A nanobody against an Acidaminococcus excisionase-family protein

The surface covered by the binder was a patch of helices and loops, mixing exposed hydrophobic side chains with charged ones, on an excisionase-family DNA binding domain-containing protein from Acidaminococcus. The binder was a nanobody. Every structure and every effect on binding described here was computed, not measured.

The target sequence: MIEQKLFSVQQAAREYFCGKISRAKIYQLVQQNQIESIHVGKRILIPESSLDSFCQLNSTVPNREKEVV

The starting nanobody: QVQLQQSGGGLVQAGGSLRLSCAASGRTPVILMDGWFRQAPGKEREFVGGILYFTGKTTYADSVRGRFTISRDDAKATVYLQMNSLKPEDTAVYYCATLVLDLSSGGLKIYTIWGQGTQVTVSS

Predicted structure:
Amino acid sequence: MIEQKLFSVQQAAREYFCGKISRAKIYQLVQQNQIESIHVGKRILIPESSLDSFCQLNSTVPNREKEVV
Amino acid sequence: QVQLQQSGGGLVQAGGSLRLSCAASGRTPVILMDGWFRQAPGKEREFVGGILYFTGKTTYADSVRGRFTISRDDAKATVYLQMNSLKPEDTAVYYCATLVLDLSSGGLKIYTIWGQGTQVTVSS
Repeated sequence: MIEQKLFSVQQAAREYFCGKISRAKIYQLVQQNQIESIHVGKRILIPESSLDSFCQLNSTVPNREKEVV
Repeated sequence: QVQLQQSGGGLVQAGGSLRLSCAASGRTPVILMDGWFRQAPGKEREFVGGILYFTGKTTYADSVRGRFTISRDDAKATVYLQMNSLKPEDTAVYYCATLVLDLSSGGLKIYTIWGQGTQVTVSS
């Protein structure tokens, strides 16, 4: 069994990103499928592993210079 | 404009140690992860290890685990790769890389900034 913290969008902004990325931007990243999330009704819950994965460097994808506009 | 300045490479005997440095200059977007990659002649660039900026969690390729250590000094905007117990198969050009989220101009831009590379040669 793997246990990990689930973050609300507000908790992700405050606690994971230490205020450096706003709630609005995190919502935007979720909407663009850049951060995987669990939707329970109207709530968005973000596993810590999804935030860690969002932050990963990857040598196998050619567009390491990708932009999300 | 952000640039990554690498230093610390060179020639070393097997069993020796080197420390690579990667210093950021200019205004840095939000850092998500710093990492090190390497590319030996005739091979694809491979991930060596990285450090998540916000958690400090480190990840290493199996081939270097236990021998290489990544650290970051935020005051100096510098990431280090400490390489111990070097083997001839560690010979490669090493690149630092920083994954950033750029929030300027009202958009969301996610891209990687790469250093220029430094040669590490481990002689037997």

Numbering runs sequentially along each chain, without an antibody scheme. At the start, the nanobody's CDR1 lay against target Ile21 and Phe54 through Leu57. CDR2 covered target Tyr16, Phe17 and Lys20 and formed salt bridges with Glu48 and Asp52, while CDR3 stretched from target Leu57 to the Lys25 helix and the C-terminal tail. Each step made substitutions in the nanobody and was compared with the template, meaning the best design up to that point.

The first step changed Leu99 to Asn in CDR3, and predicted affinity rose. Leucine had rested against target Cys55 and Leu57. Asparagine kept the Leu57 contact and hydrogen bonded to the backbone of Cys55 and Gln56, so a small amide seemed well suited to the polar main chain exposed there. New contacts also appeared with Pro62 and Lys66 in the target's tail. This design became the template.

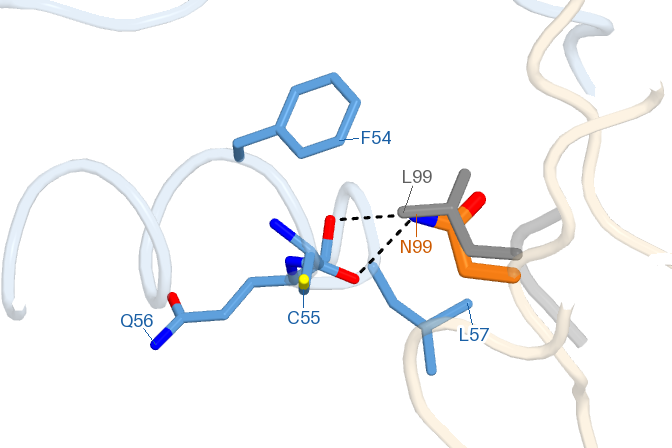
Leu99 to Asn beside target Cys55, Gln56 and Leu57, with the old side chain gray, the new one orange and target residues blue. These views use one predicted model apiece and draw its polar contacts as dashes; the text goes by what most predictions agree on, which may be fewer bonds.

Tyr111 to His, also in CDR3, was predicted to be tolerated, with no real change. The tyrosine had touched target Glu65, whereas histidine found no lasting partner, and neighboring contacts with Glu67 and Val68 went too. These tail contacts apparently mattered little, or were offset by new ones at target Phe54 and Cys55. The template stayed.

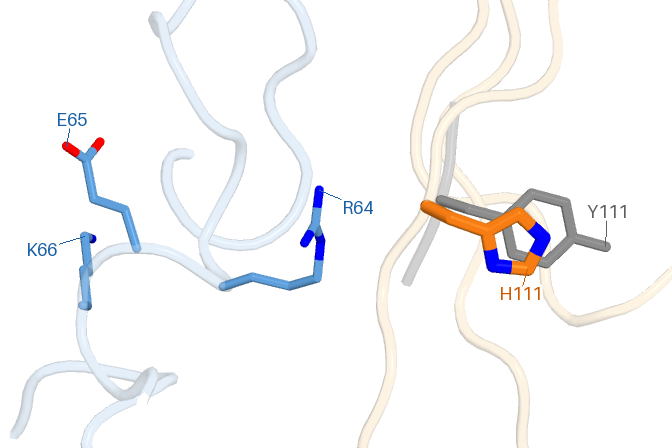
Tyr111 to His near target Arg64, Glu65 and Lys66.

Val30 to Trp in CDR1, together with Lys109 to Tyr in CDR3, underperformed badly in silico. Valine had touched target Lys20 and Ile21, but tryptophan reached only Lys20. Tyrosine gave up the lysine's salt bridge with target Glu65 and lay against Val68, and backbone hydrogen bonds to the tail disappeared. Either the added bulk or the lost charge could have been responsible, and both substitutions were dropped.

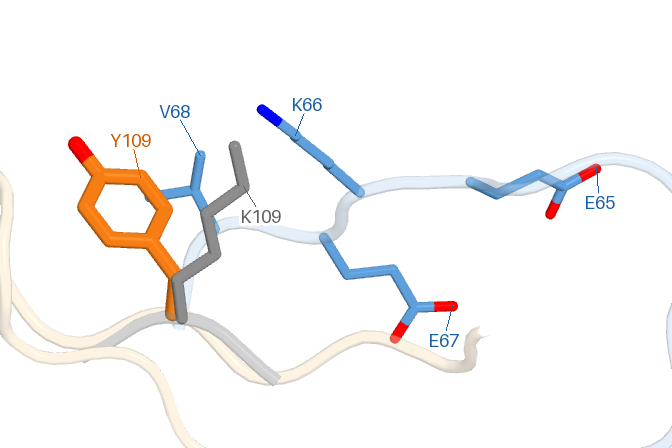
Lys109 to Tyr with target Glu65, Lys66, Glu67 and Val68.

The next step paired Gly35 to Asp in CDR1 with Phe54 to Ile in CDR2, and predicted affinity fell steeply. Gly35 had only grazed target Leu57, while the nanobody's Phe54 had nestled among target Tyr16, Phe17 and Lys20. The variant could not be placed reliably on the target, so any explanation is tentative: a charge near a leucine and the loss of a ring among aromatics were both plausible costs. The pair was discarded.

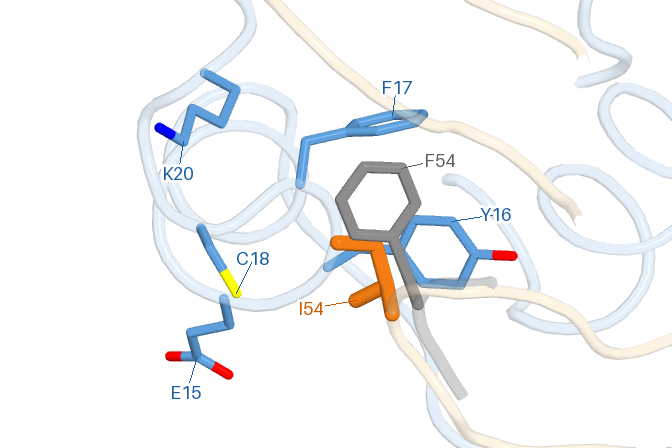
Nanobody Phe54 to Ile near target Tyr16, Phe17 and Lys20.

With Leu108 to Asn and Ile110 to Pro in CDR3, the design was expected to be a much stronger binder. Leu108 had touched target Lys25, Leu29 and Val68. Asparagine stayed against Leu29, hydrogen bonded to Lys25 and Gln32, and used its backbone to bond to Gln34. Proline kept the isoleucine's contact with target Phe54 but released Lys66 and Val68; lacking an amide hydrogen, it cannot donate a backbone hydrogen bond. The loop had traded the tail for a closer hold on the helix, perhaps stiffened by the proline. Neither substitution was tested alone, and both entered the new template.

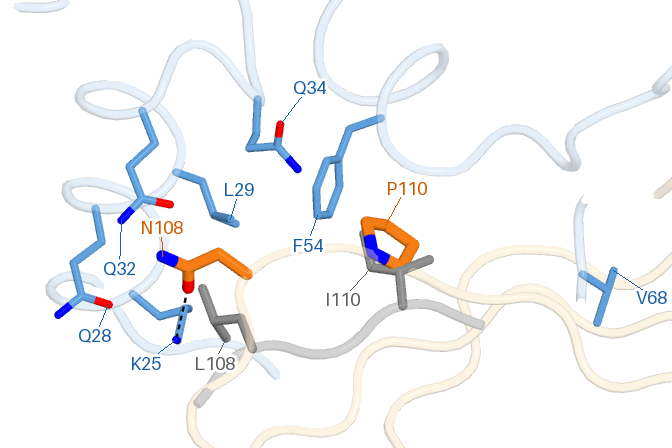
Leu108 to Asn and Ile110 to Pro with target Lys25, Leu29, Gln32, Gln34, Phe54 and Val68.

Changing Thr112 to Val in CDR3 left predicted affinity about level. These similarly shaped side chains both leaned on target Leu57, suggesting that the threonine hydroxyl was dispensable. The template was retained.

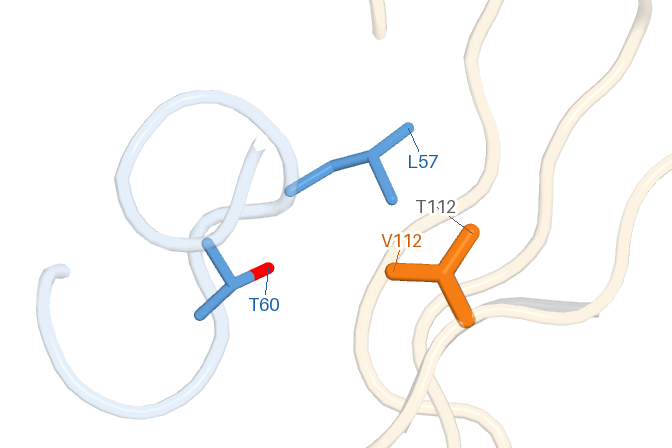
Thr112 to Val beside target Leu57 and Thr60.

Met33 to Ser in CDR1, combined with Thr112 to Val, performed much like the template in silico. Methionine had lain across target Gln56 and Leu57, whereas serine hydrogen bonded to the backbone of Cys55 and Leu57. Valine again touched Leu57. The polar bonds may have just repaid the lost packing, and the pair was not adopted.

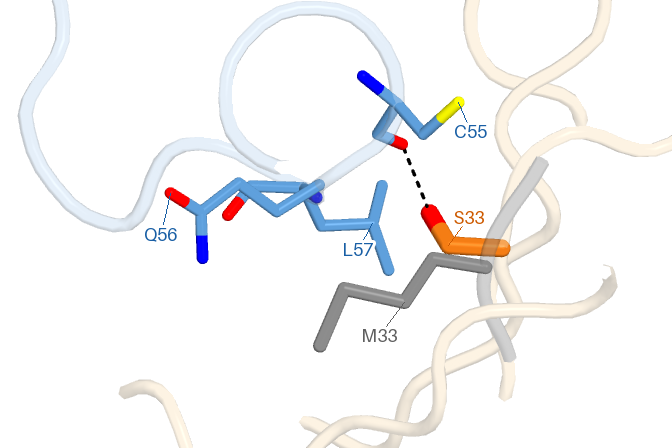
Met33 to Ser with target Cys55, Gln56 and Leu57.

Met33 to Ser alongside Tyr111 to Ser was predicted to be severely damaging. No trustworthy model of the complex emerged. Since Ser33 had just been accommodated, suspicion fell on position 111, although the tyrosine had no persistent target contact in this template. Its ring might have supported the shape of CDR3, as histidine perhaps also could. Neither substitution was kept.

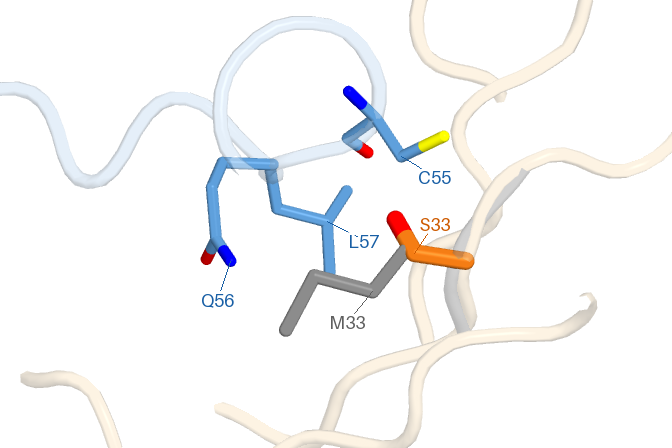
Met33 to Ser near target Cys55, Gln56 and Leu57, with the variant laid onto the earlier design's pose.

When one step changed Asn99 to Ala and Pro110 to Phe, predicted affinity dropped sharply. Alanine still touched target Leu57 but could not make the amide's bonds to the Cys55 and Gln56 backbone. Phenylalanine reached target Leu29 as well as Phe54, yet the binding pose moved, and Gly107 lost its hydrogen bond to target Lys25. Lost anchoring and added bulk may both have contributed. The template stood.

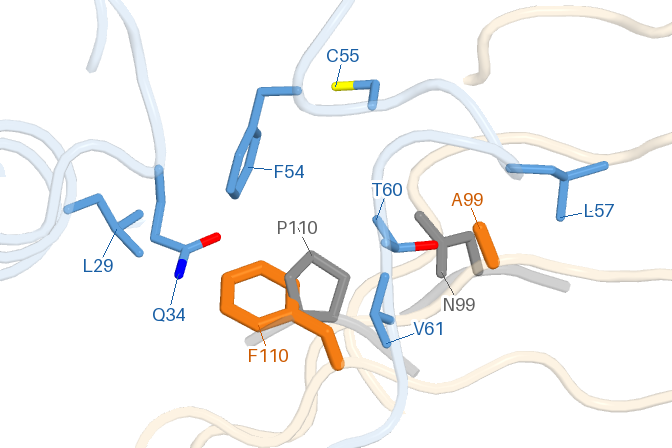
Asn99 to Ala and Pro110 to Phe among target Leu29, Phe54, Cys55 and Leu57.

Met33 to Asn gave what was expected to be a weaker binder. Asparagine touched target Gln56 and Leu57 as methionine had, but formed none of serine's backbone bonds. A polar group left unpaired against a leucine was a likely cost, and the substitution was set aside.

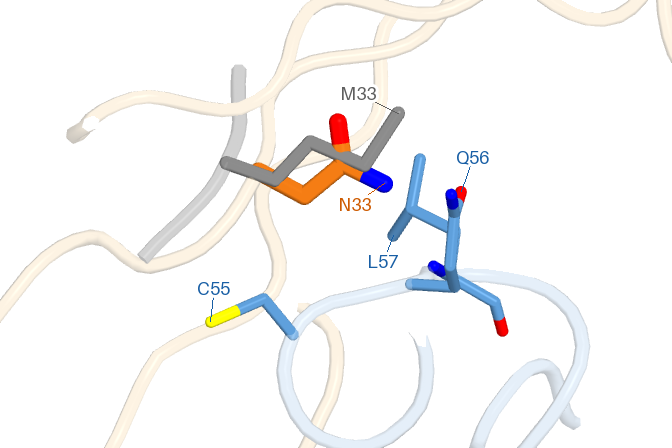
Met33 to Asn beside target Cys55, Gln56 and Leu57.

Met33 to Ser, now on its own, was predicted to be neutral and was not carried forward. Serine again replaced methionine's packing with bonds to the target backbone at Cys55 and Leu57. Nanobody Leu101 lost contact with target Phe54 here just as it had with Asn33, so that loss could not explain their difference. The result also pointed more firmly to Ser111, alone or in combination, as the cause of the earlier collapse.

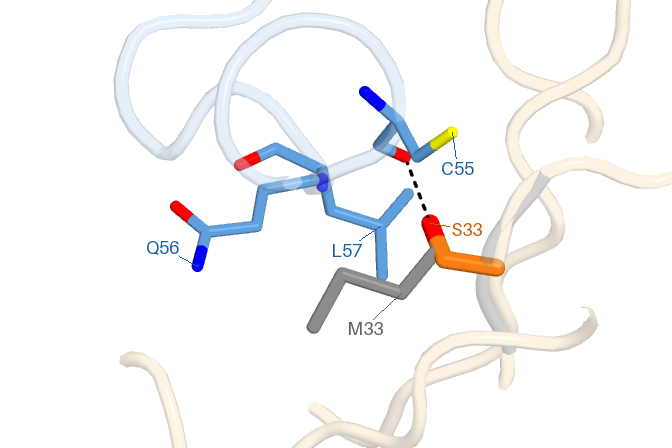
Met33 to Ser alone, with target Cys55, Gln56 and Leu57.

In CDR2, Leu52 to Val underperformed in silico. Leucine had spanned target Asp52 and Cys55, while the shorter valine reached only Cys55. It probably left a gap with nothing to compensate, and leucine remained.

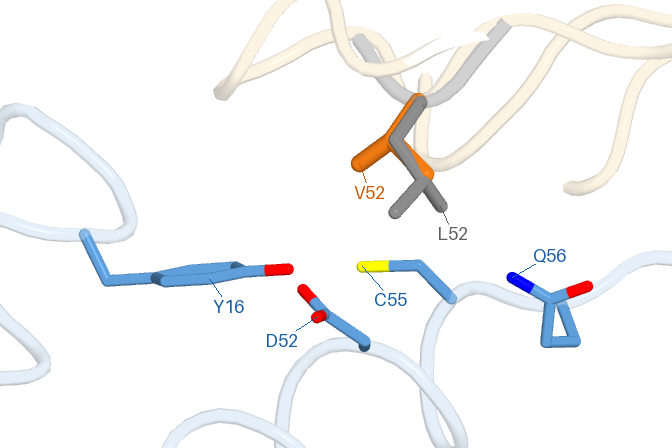
Leu52 to Val near target Tyr16, Asp52, Cys55 and Gln56.

Leu52 to Phe made little difference to predicted affinity. The ring preserved both of leucine's contacts and added target Gln56, but the nanobody's Phe54 lost touch with target Tyr16. Gain and loss may have cancelled, and the template was unchanged.

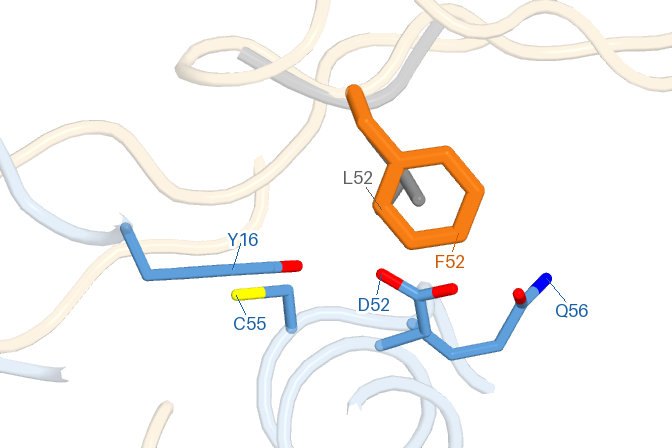
Leu52 to Phe near target Tyr16, Asp52, Cys55 and Gln56.

Leu101 to His in CDR3 was predicted to be damaging. Both side chains met target Phe54, but the more polar histidine was presumably a poorer partner for that hydrophobic spot. Gly107 also lost its bond to target Lys25. The template kept leucine.

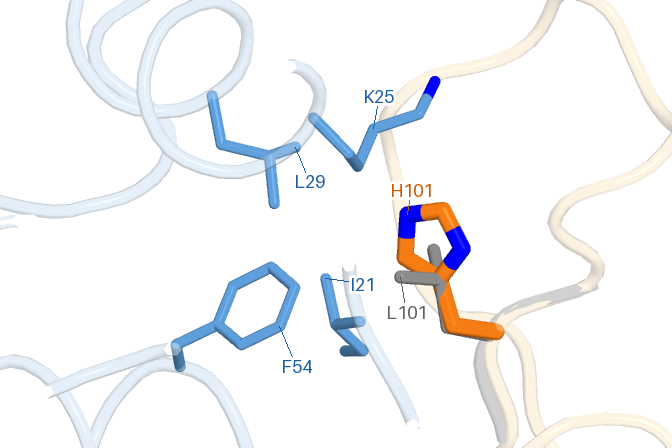
Leu101 to His among target Ile21, Lys25, Leu29 and Phe54.

Predicted affinity held roughly steady with Gly106 to Ser in CDR3. Glycine had only brushed target Lys25, and serine made no durable contact. The Gly107 bond to Lys25 vanished here too, which suggested that its loss alone had not caused the decline with His101. Serine was not taken up.

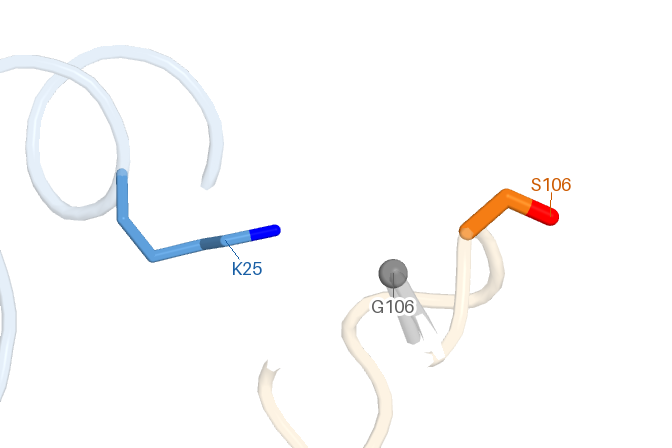
Gly106 to Ser near target Lys25.

Met33 to Ser with Leu52 to Asn roughly matched the template in silico. Serine bonded to the target's Cys55 backbone. Asparagine gave up leucine's contacts with target Asp52 and Cys55 but hydrogen bonded to Tyr16, possibly supplying the compensation that valine had lacked. The pair was left behind.

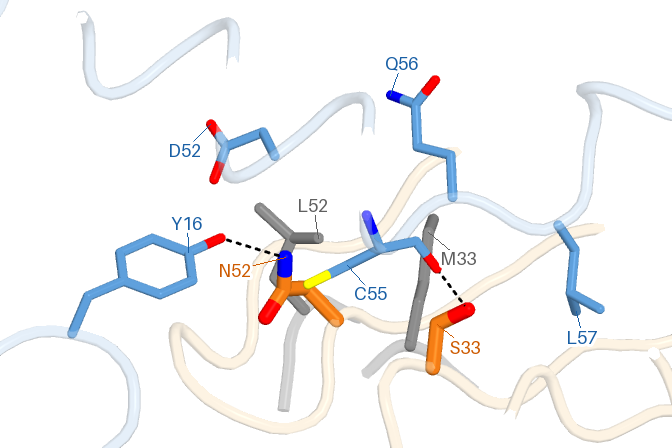
Met33 to Ser and Leu52 to Asn with target Tyr16, Asp52, Cys55, Gln56 and Leu57.

After Leu52 to Phe was joined by Ala97 to Ser in CDR3, predicted affinity fell. Phenylalanine made the same contacts as when it had been neutral alone, which implicated the serine. Alanine's methyl group had sat against target Leu57, and serine lost that contact, probably because a hydroxyl suited the nonpolar site poorly. Both were rejected.

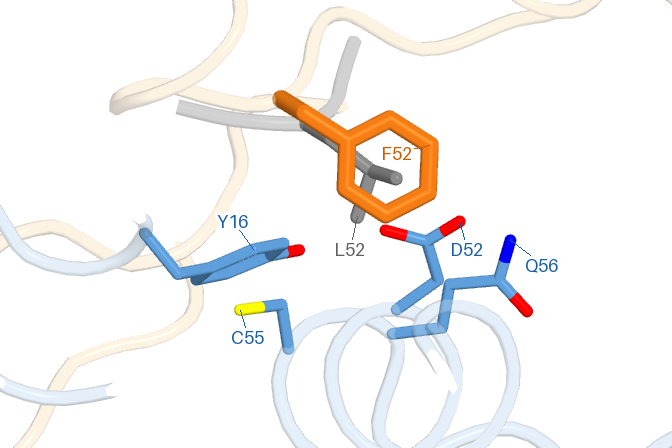
Leu52 to Phe beside target Tyr16, Asp52, Cys55 and Gln56.

Leu103 to Gln in CDR3 was predicted to be tolerated, without a clear gain. Leucine had rested along target Lys25, whereas glutamine touched Ile21 and hydrogen bonded to the Lys20 backbone. The position seemed able to use either chemistry, and the template remained as it was.

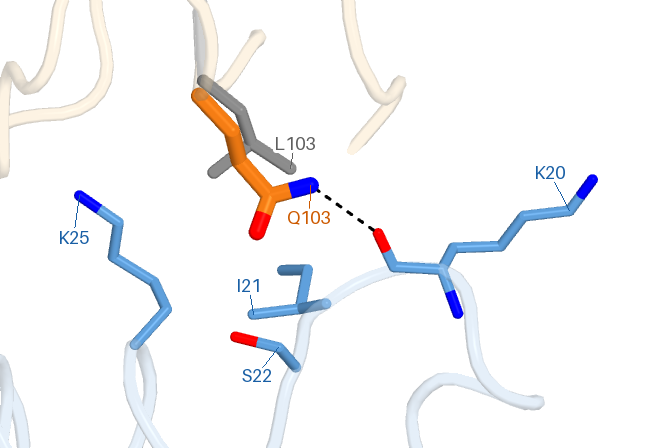
Leu103 to Gln near target Lys20, Ile21 and Lys25.

Gly107 to Leu in CDR3 was expected to bind about as well as the template. Glycine's backbone bond to target Lys25 disappeared and leucine found no stable partner, though nanobody Lys109 picked up target Gln34. That bond again looked expendable, and the substitution was not retained.

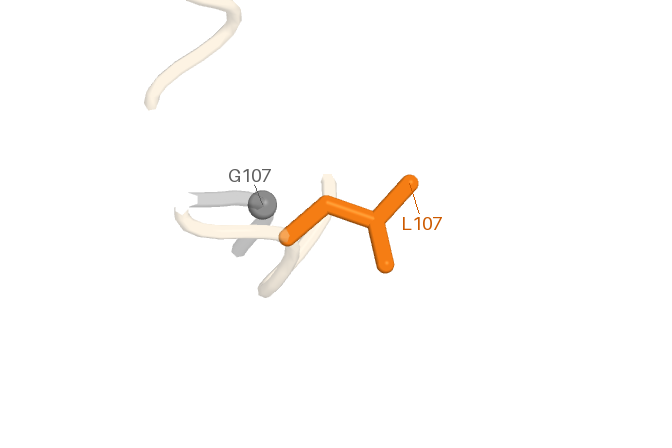
Gly107 to Leu, with no target residue close enough to be drawn.

The best design overall carried Leu99 to Asn, Leu108 to Asn and Ile110 to Pro. Its interface was modelled with confidence, and it was predicted to be a much stronger binder than the starting nanobody.

The final sequence: QVQLQQSGGGLVQAGGSLRLSCAASGRTPVILMDGWFRQAPGKEREFVGGILYFTGKTTYADSVRGRFTISRDDAKATVYLQMNSLKPEDTAVYYCATNVLDLSSGGNKPYTIWGQGTQVTVSS

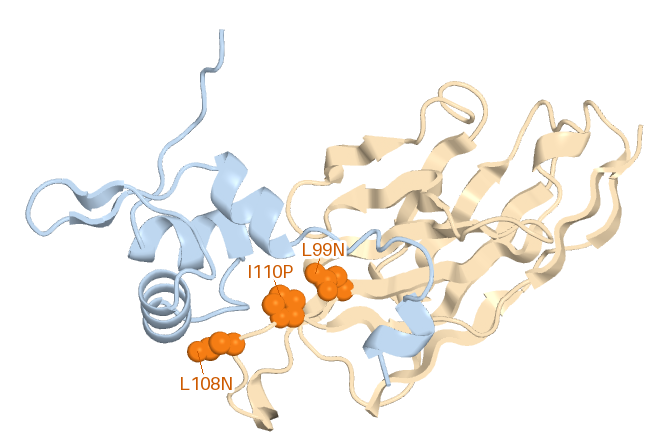
The whole final complex, with the target pale blue, the nanobody pale orange and the side chains that differ from the start as orange spheres.

The predictions favored a binder that surrounded the target's hydrophobic residues while pairing with the polar groups beside them. Around target Cys55 to Leu57, that meant an amide at nanobody position 99 to bond to the backbone, alanine at 97, and either methionine for packing or serine for hydrogen bonding at 33. On the Lys25 to Gln32 helix and neighboring target Phe54, they favored Asn108 together with Pro110, and a nonpolar leucine at 101.

In CDR2, position 52 accepted a side chain that either spanned target Asp52 and Cys55 or bonded to Tyr16. The best design also kept the nanobody's Phe54 against target Tyr16 and Phe17, and its Lys57 paired with target Glu48 and Asp52, though neither was tested in isolation. Nanobody positions 103, 106, 107 and 112 tolerated the substitutions tried, and the best design managed without the target's far tail.

The predictions disfavored valine at nanobody position 52 and polar side chains that found no partner at 33, 97 or 101. Less certainly, because they came only in pairs, they argued against large rings at 30, 109 or 110, a charge at 35, and giving up the rings at 54 or 111.